# Edits to an antibody Fv against an Amorphus thioredoxin

The target was a thiol-disulfide isomerase/thioredoxin from Amorphus.

Target sequence: MAAENAAGLSEVATGTLAGFTPTDKATDLSSLSFRNGAGEPVTLADFSGKTVLLNLWATWCAPCRAEMPSLDNLEDQRGSDDFQVVAVSVDTKTDGRAEKFYEETGIDDLVFFIEPTLTLFNTLKENGLAYGMPTTLLIDGNGCHVGSLNGPAEWDAPEALALVDAALAERDGTSAE

Starting Fv, numbered sequentially along each chain: VH: EVQLQQSGPVLVKPGASVKISCKASGYNFSKKSMHWVRQSNGKSLEWIGRISPAFDDTSYKHNFKDKASLTVDKSSSTAYMELHSLTSEDSAVYYCARGDLDYWGQGTTLTVSS VL: QAVVTQESALTTSPGETVTLTCRSSTGFSEFIFNLNWVQEKPDHLFTGLIAGQLGRVPGVPARFSGSLIGDKAALTITGAQTEDEAIYFCALGPPQGTVFGGGTKLTVL

Predicted structure:
């Protein structure tokens, strides 16, 4: 599925998403681990069946903060049984600063996730899947990497909605509509 | 202390295959990727590929996809690069390097001679 | 695809401050962590100097520092020593895999 999606996703990755790079290789990322708002461990396998937009951000990262409202709007407009934005703070200080950012910015639709040891970011960086902040990975319902964007985007722009819709349409043989 | 110990120099004929090893110590081998790089005739470095034990995954520079095969043995903390269908143009010094390019092996000289 | 360019050679003297530069066709930013500096000494001795967010690799002398200056990445040696005579490579990681610059030969007279 991920390899067959690559050409179709390239066609819609324009404008704010011009840097989006679809992958030919369906690398299994289901073991990636982080924490929910209660501090409990979760993995991407817990989102099996959903297309996931995984976003790594931090409170010290100005371009990350600038795009967070658009990610919240994307979740509002496309969140479903078939799609979820999974924004994970990589702040190492666990003093509530990332939660405070959500409150102060009015983030209402994103579920809060955090990974404070930097294991998540460093694992992705070591393996060529992240090399800066913000990093955003598109992941299919089998936990496999579909494509990436390094750097910020307007995630509620028409091209971002089209990218998500295209990723969901490529699931046509296993329709979960 | 992190160390990467490579296998010794190799002399082979054109058309042969060789397997170069890189034994790691001083860190959790399964948590870090390993890069392979070559340097020909004192020229700049050329990236060959990377292997990620964390994801059981490999990535290769396009021109090395049919030339190199990367594997690991987690139980011995050893990375391997097999090079296929060798020609004299493959004569070079080959290095393993840990994922941040922070620690490097000592190099393995490969000579392909008819 | 990124093109990484370095000076071919530089000369300095013991005690002097010298700065090596690296340009990338894709540019640099403080939020990009895929830039490395690597030293090659005689007998194929490679060591990493700068990695991550321009941090020194543990054990690397404090005289080495990495920075961004304008549109370039820079490796600065403050108080160069004769043992710093070496070839220095700039390396830029993904998305196309790692791309090395051509290396800068530093001579310390």
């Amino acid at each position: 599925m991920a390899a067959e999606n690559a050409a179709g996703l390239s066609e819609v990755a324009t404008g704010t998403l011009a840097g989006f790079t679809p992958t030919d290789k369906a690398t299994d990322l289901s073991s990636l681990s982080f924490r929910n708002g209660a501090g409990e461990p979760v993995t991407l396998a817990d989102f099996s069946g959903k297309t996931v937009l995984l976003n790594l951000w931090a409170t010290w990262c100005a371009p990350c903060r600038a795009e967070m409202p658009s990610l919240d709007n994307l979740e509002d407009q496309r969140g479903s049984d078939d799609f979820q934005v999974v924004a994970v703070s990589v702040d190492t200080k666990t003093d509530g600063r990332a939660e405070k950012f959500y409150e102060e910015t009015g983030i209402d639709d994103l579920v809060f996730f955090i990974e404070p040891t930097l294991t998540l970011f460093n694992t992705l960086k070591e393996n060529g899947l992240a090399y800066g902040m913000p990093t955003t990975l598109l992941i299919d319902g089998n936990g496999c990497h579909v494509g990436s964007l390094n750097g910020p985007a307007e995630w509620d722009a028409p091209e971002a909605l089209a990218l998500v819709d295209a990723a969901l349409a490529e699931r046509d043989g296993t329709s979960a509509e | 202390e992190v160390q990467l110990q490579q296998s010794g120099p190799v002399l082979v004929k054109p058309g042969a295959s060789v397997k170069i090893s890189c034994k790691a110590s001083g860190y959790n081998f399964s948590k870090k990727s390993m890069h392979w790089v070559r340097q020909s005739n004192g020229k700049s470095l050329e990236w060959i590929g990377r292997i990620s034990p964390a994801f059981d995954d490999t990535s290769y520079k396009h021109n090395f996809k049919d030339k190199a095969s990367l594997t690991v043995d987690k139980s011995s903390s050893t990375a391997y690069m097999e090079l296929h269908s060798l020609t004299s143009e493959d004569s070079a010094v080959y290095y393993c390097a840990r994922g941040d390019l922070d620690y490097w092996g000592q190099g393995t000289t490969l000579t392909v001679s008819s | 695809q990124a093109v990484v360019t370095q000076e071919s050679a530089l000369t300095t003297s013991p005690g002097e401050t010298v700065t090596l530069t690296c340009r990338s066709s894709t540019g640099f930013s403080e939020f990009i962590f895929n830039l490395n500096w690597v030293q090659e000494k005689p007998d194929h001795l490679f060591t990493g100097l700068i990695a991550g967010q321009l941090g020194r690799v543990p054990g690397v002398p404090a005289r080495f520092s990495g920075s961004l200056i304008g549109d370039k990445a820079a490796l600065t040696i403050t108080g160069a020593q004769t043992e710093d005579e070496a070839i220095y490579f700039c390396a830029l990681g993904p998305p196309q895999g790692t791309v090395f610059g051509g290396g800068t030969k530093l001579t310390v007279l």

All structures and binding changes described here were computed, not measured.

## Trial 1: VH F55→K / VL F33→W

VH F55→K / VL F33→W was predicted to bind far more loosely than the starting design. VH F55 had packed against target T27, L29, L32, T123 and N127, and VL F33 against target W60, F121, K125, G132 and M133. The variant could not be placed reliably. A charge beside leucines or an oversized ring could have been responsible.

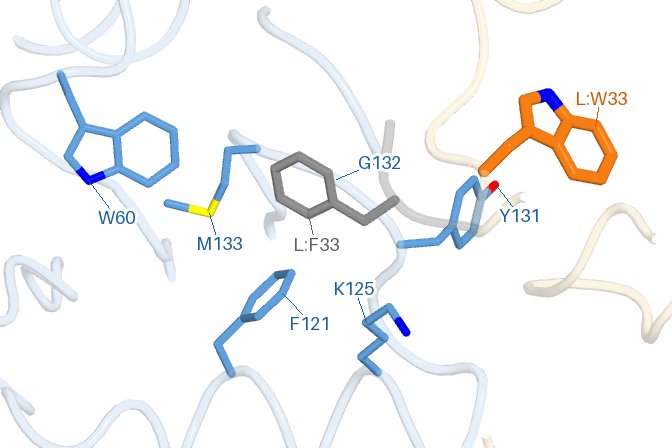
VL F33→W overlaid on the earlier pose, with the old side chain gray, the new one orange and target residues, including W60, F121 and M133, blue. These views use one predicted model apiece and draw its polar contacts as dashes; the text goes by what most predictions agree on, which may be fewer bonds.

## Trial 2: VH D100→E / VL G52→S

With VH D100→E / VL G52→S, the modelled interaction weakened. VH D100 in CDR-H3 had formed a salt bridge with target K125, which VL G52 only grazed. The new pose was uncertain, but with the charge conserved, added bulk near that lysine was a possible cause.

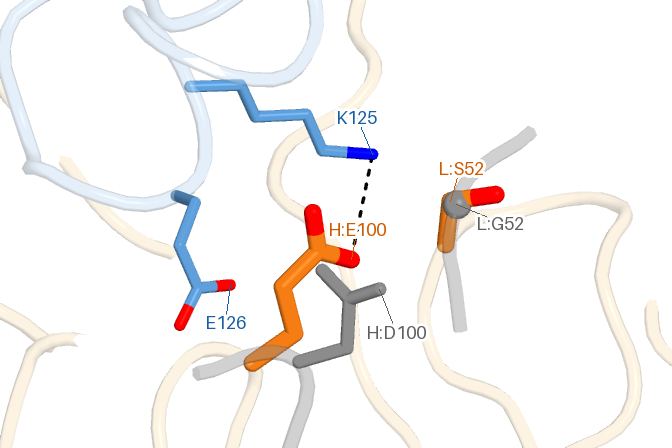
VH D100→E / VL G52→S with target K125 and E126.

## Trial 3: VL I32→T

The predicted effect of VL I32→T on binding was strongly negative. This CDR-L1 isoleucine had only brushed target Y131 and G132, and no dependable pose emerged with threonine. Such marginal contacts did not explain the loss.

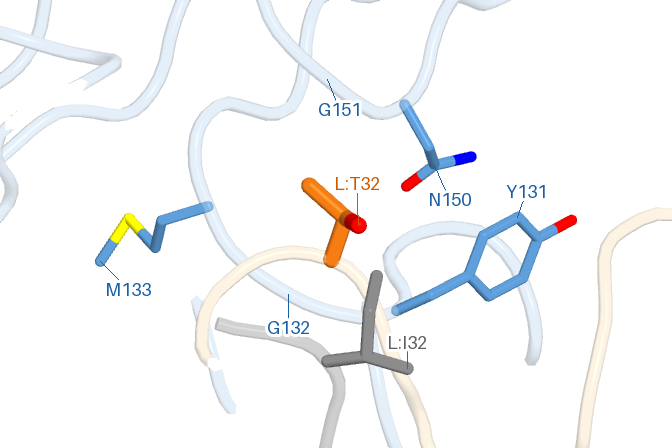
VL I32→T with target Y131, G132, M133 and N150.

## Trial 4: VL Q53→V

VL Q53→V was expected to associate far less readily than the running best. The CDR-L2 glutamine had made only glancing contact with target W60, and the variant's placement was unresolved, leaving the cause unclear.

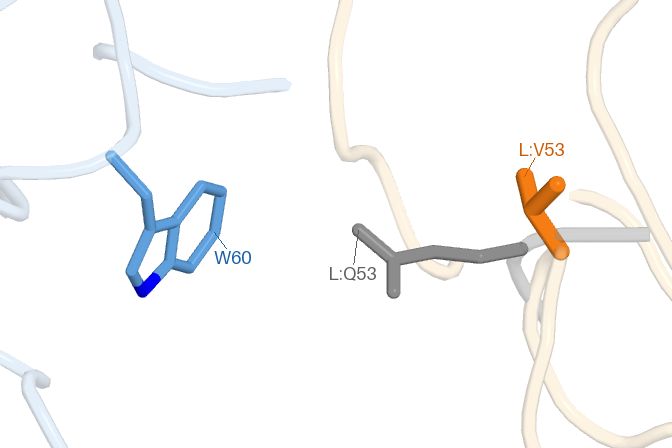
VL Q53→V with target W60.

## Trial 5: VH R50→T / VL N34→V

VH R50→T / VL N34→V was predicted to be a much looser binder. VH R50 had packed against target N127 and hydrogen-bonded to its backbone, while VL N34 lay against target Y131. No reliable pose was found. The short, branched replacements may have been unable to reproduce those contacts.

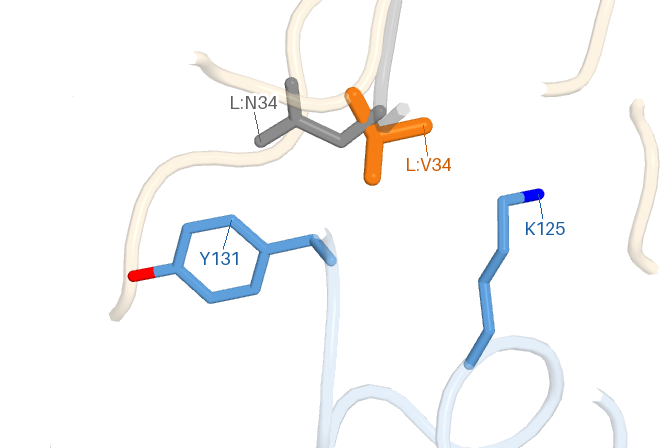
VL N34→V overlaid on the earlier pose, with target K125 and Y131.

## Trial 6: VH S52→T / VL P95→G

In the VH S52→T / VL P95→G variant, the computed interaction was greatly weakened. VH S52 had hydrogen-bonded to target N127, and VL P95 had rested against target Y131. The new geometry was uncertain. An extra methyl might have disturbed the hydrogen bond, or glycine might have loosened CDR-L3.

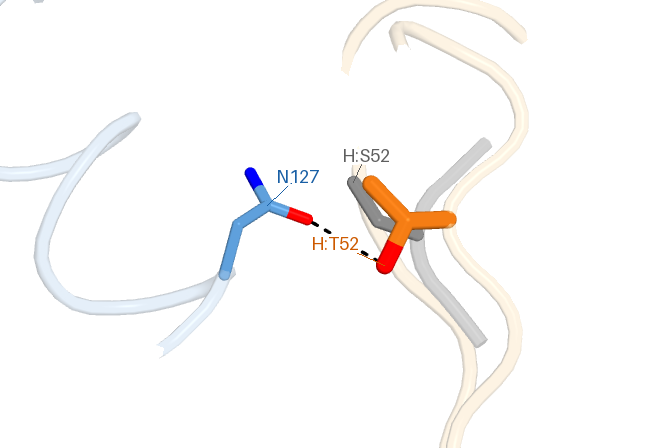
VH S52→T with target N127.

## Trial 7: VH G99→A

VH G99→A had a positive effect on predicted binding and was carried forward. Glycine in CDR-H3 had scarcely reached the target's helical E126, whereas alanine packed against it. The backbones of VH K31, S33 and D56 also gained hydrogen bonds to target N127, E126 and K25, respectively. The methyl probably filled a small gap and helped seat the neighbouring loops.

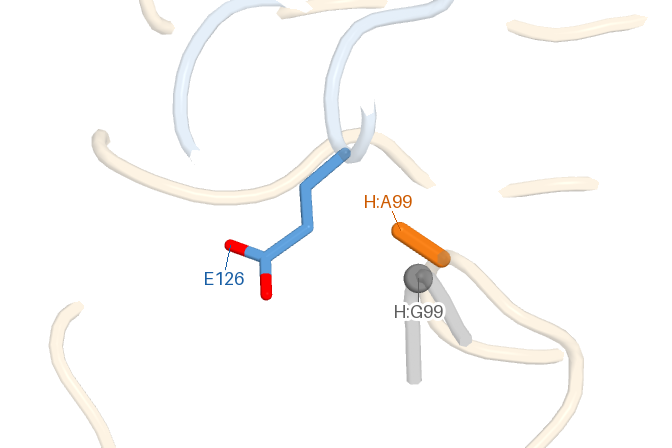
VH G99→A with target E126.

## Trial 8: VH D57→E / VH T58→L

VH D57→E / VH T58→L was expected to associate less readily than the running best. In CDR-H2, glutamate kept the hydrogen bond to target T27 and added packing there, while leucine lost threonine's light contact with target K25. These modest changes did not clearly account for the decline.

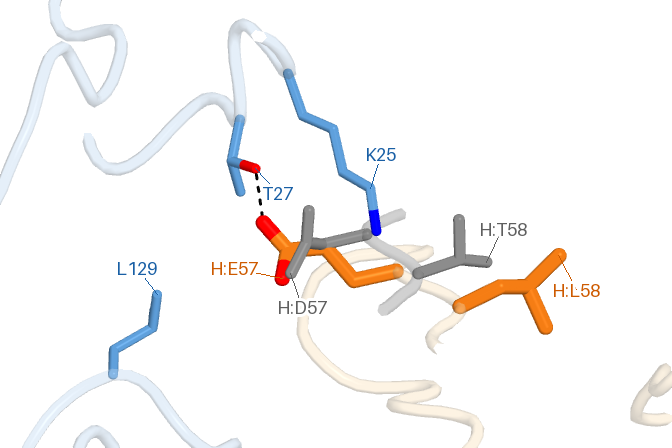
VH D57→E / VH T58→L with target K25, T27 and L129.

## Trial 9: VH D100→S / VL F33→Q

VH D100→S / VL F33→Q was predicted to bind far more loosely. The edits removed the charge paired with target K125 and the ring lodged among target W60, F121 and M133. No trustworthy pose remained, and either loss could have been decisive.

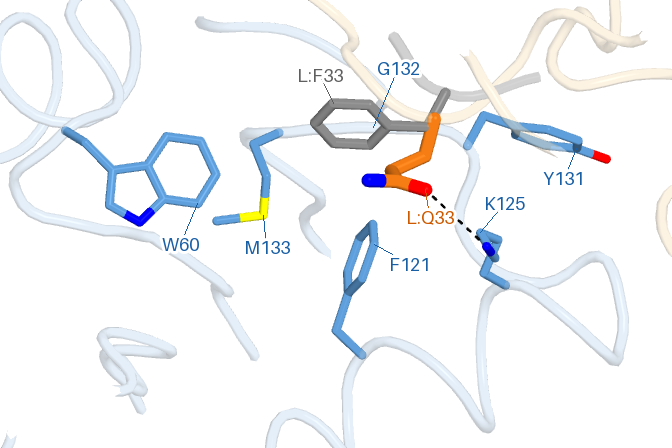
VL F33→Q with target W60, F121, K125 and M133.

## Trial 10: VH D57→N / VL F31→S

With VH D57→N / VL F31→S, the modelled interaction weakened sharply. VH D57 had hydrogen-bonded to target T27, and VL F31 had covered target W60, C61 and P63. The variant's pose was unresolved. Serine was probably too small and polar for that nonpolar patch, although its effect was not isolated.

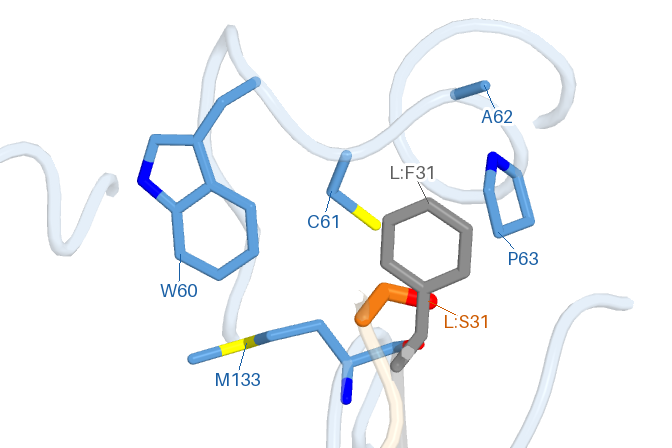
VL F31→S with target W60, C61, P63 and M133.

## Trial 11: VH D56→G / VH D57→N

The computed effect of VH D56→G / VH D57→N on binding was strongly negative. The VH D56 backbone had hydrogen-bonded to target K25, and VH D57 to target T27. The variant could not be positioned with confidence. A more flexible CDR-H2, or two fewer negative charges near the lysine, may have contributed.

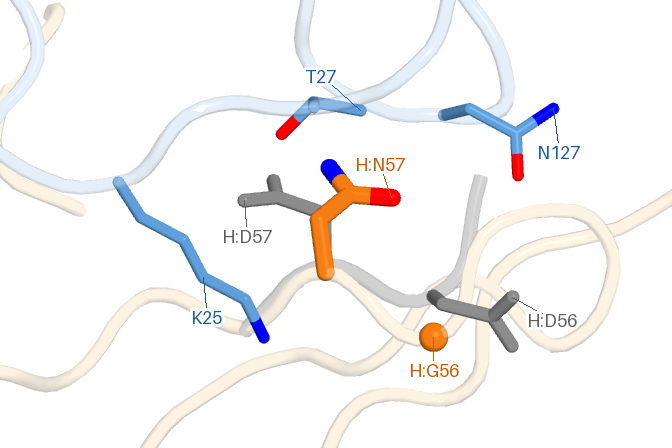
VH D56→G / VH D57→N overlaid on the earlier pose, with target K25, T27 and N127.

## Trial 12: VH A54→L / VL I32→S

VH A54→L / VL I32→S was expected to associate more readily than the running best, and both edits were kept. Leucine packed against target N127, which alanine had hardly reached, while serine, like isoleucine, only skimmed target Y131 and G132. The added packing was a plausible but unisolated cause. The contacts did not explain why serine was accommodated here when threonine alone had fared so poorly.

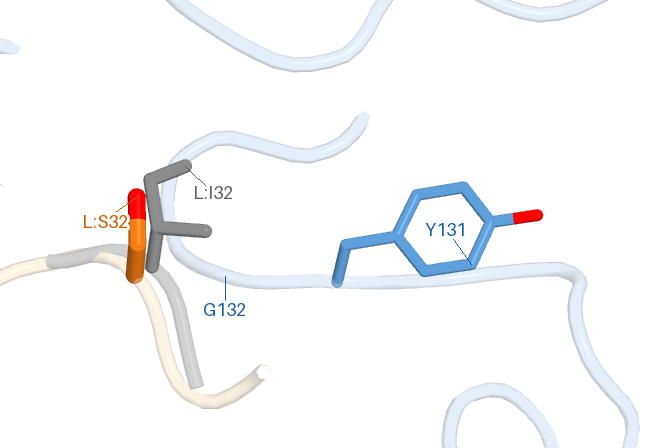
VL I32→S with target Y131 and G132.

## Trial 13: VH K32→Y / VH D57→G

VH K32→Y / VH D57→G was predicted to be a far looser binder. Tyrosine in CDR-H1 still packed against target E126 but lacked lysine's salt bridge to it, and glycine, like aspartate, lay at the fringe of target T27. Among other shifts, VH S33 lost its hydrogen bond to target N127, VL F33 left target W60, and VH K65 gained a salt bridge with target D24. The lost charge pair probably mattered, though loop flexibility could also have contributed.

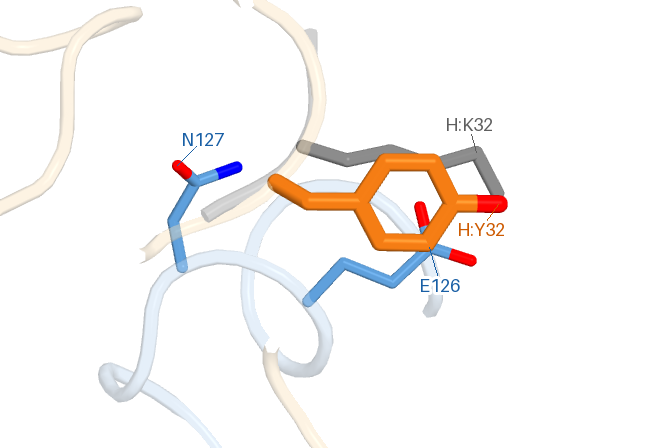
VH K32→Y with target E126 and N127.

## Trial 14: VH D57→Y

In the VH D57→Y variant, predicted binding was about the same, and the edit was not kept. Aspartate had only brushed target K25 and T27, whereas tyrosine packed against target T27 and L129 and hydrogen-bonded to the target N127 backbone. VH R50 lost its packing on target G128, perhaps offsetting those gains.

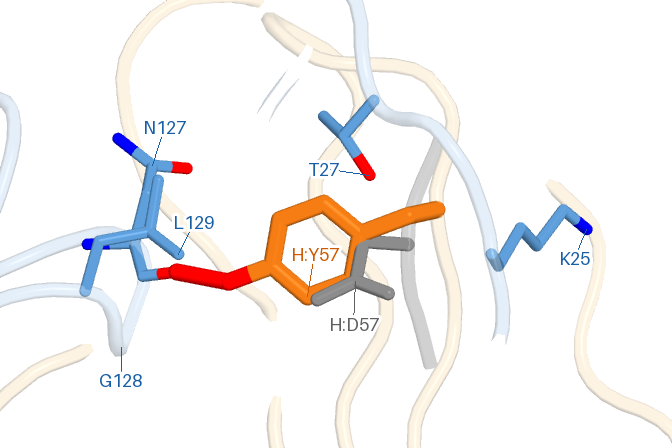
VH D57→Y with target T27, N127 and L129.

## Trial 15: VH S33→M / VL P94→S

VH S33→M / VL P94→S had a positive effect on modelled binding, and both edits were carried forward. Methionine gave up a side-chain hydrogen bond to target E126, kept the bonds made by its own backbone, and packed along target E126, N127 and G128. VL S94 replaced packing on target Y131 with a backbone hydrogen bond. VH R50 left target G128 and hydrogen-bonded to target Y131, while VL P95 reached target T21. Fuller coverage of the helix end, the new bonds, or both may have helped.

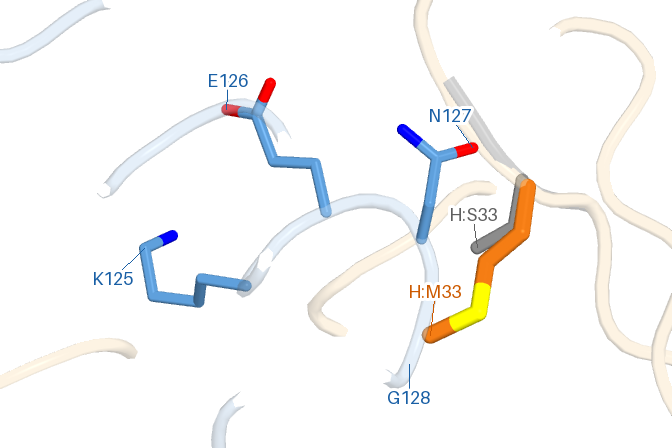
VH S33→M with target K125, E126, N127 and G128.

## Trial 16: VH S52→P / VL P95→Q

VH S52→P / VL P95→Q was expected to associate less readily than the running best. Glutamine added packing on target L129 and S148 and hydrogen bonds to the backbone of target G128 and L129. However, VH P52 and K31 lacked the earlier hydrogen bonds to target N127, and VH M33 lost its backbone bond and packing with target E126. Losses at the helix apparently outweighed the new contacts.

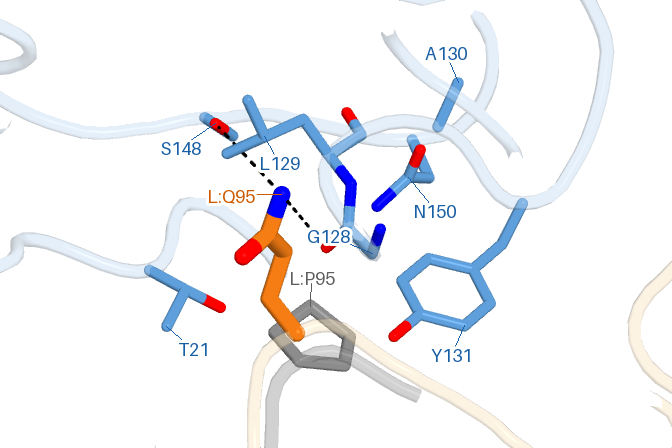
VL P95→Q with target T21, G128, L129, Y131 and S148.

## Combined edits: VH S33→M / VH A54→L / VH G99→A / VL I32→S / VL P94→S

The overall best design came from trial 15. Its interface was confidently modelled, and it was predicted to bind far better than the start.

Final sequence: VH: EVQLQQSGPVLVKPGASVKISCKASGYNFSKKMMHWVRQSNGKSLEWIGRISPLFDDTSYKHNFKDKASLTVDKSSSTAYMELHSLTSEDSAVYYCARADLDYWGQGTTLTVSS VL: QAVVTQESALTTSPGETVTLTCRSSTGFSEFSFNLNWVQEKPDHLFTGLIAGQLGRVPGVPARFSGSLIGDKAALTITGAQTEDEAIYFCALGSPQGTVFGGGTKLTVL

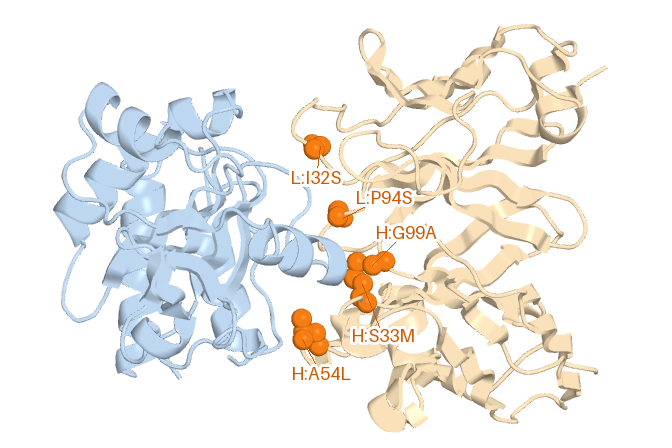
The final complex, with the target pale blue, the binder pale orange and the edited side chains as orange spheres.

## What the predictions favored

The predictions favored a close fit around target K125, E126 and N127. Acidic VH D100 and basic VH K32 supplied complementary charges, VH S52 a small hydrogen-bonding side chain, and VH A99, M33 and L54 nonpolar packing. Every improvement included a larger nonpolar residue against this helix end, although only VH G99→A was tested alone.

They also favored phenylalanine at VL 31 and 33, around target W60 and M133, and at VH 55, beside target L29 and L129. Target Y131 was held by hydrogen bonds from VH R50 and the VL S94 backbone, and by packing from VL N34 and P95.

The changes to avoid, judged from paired edits, were replacing those phenylalanines, altering either salt bridge, disturbing hydrogen bonds to target N127, and introducing glycine into contact loops. Extra contacts did not guarantee better predicted binding, and lightly engaged positions such as VL 32 and 53 were not necessarily safe to change.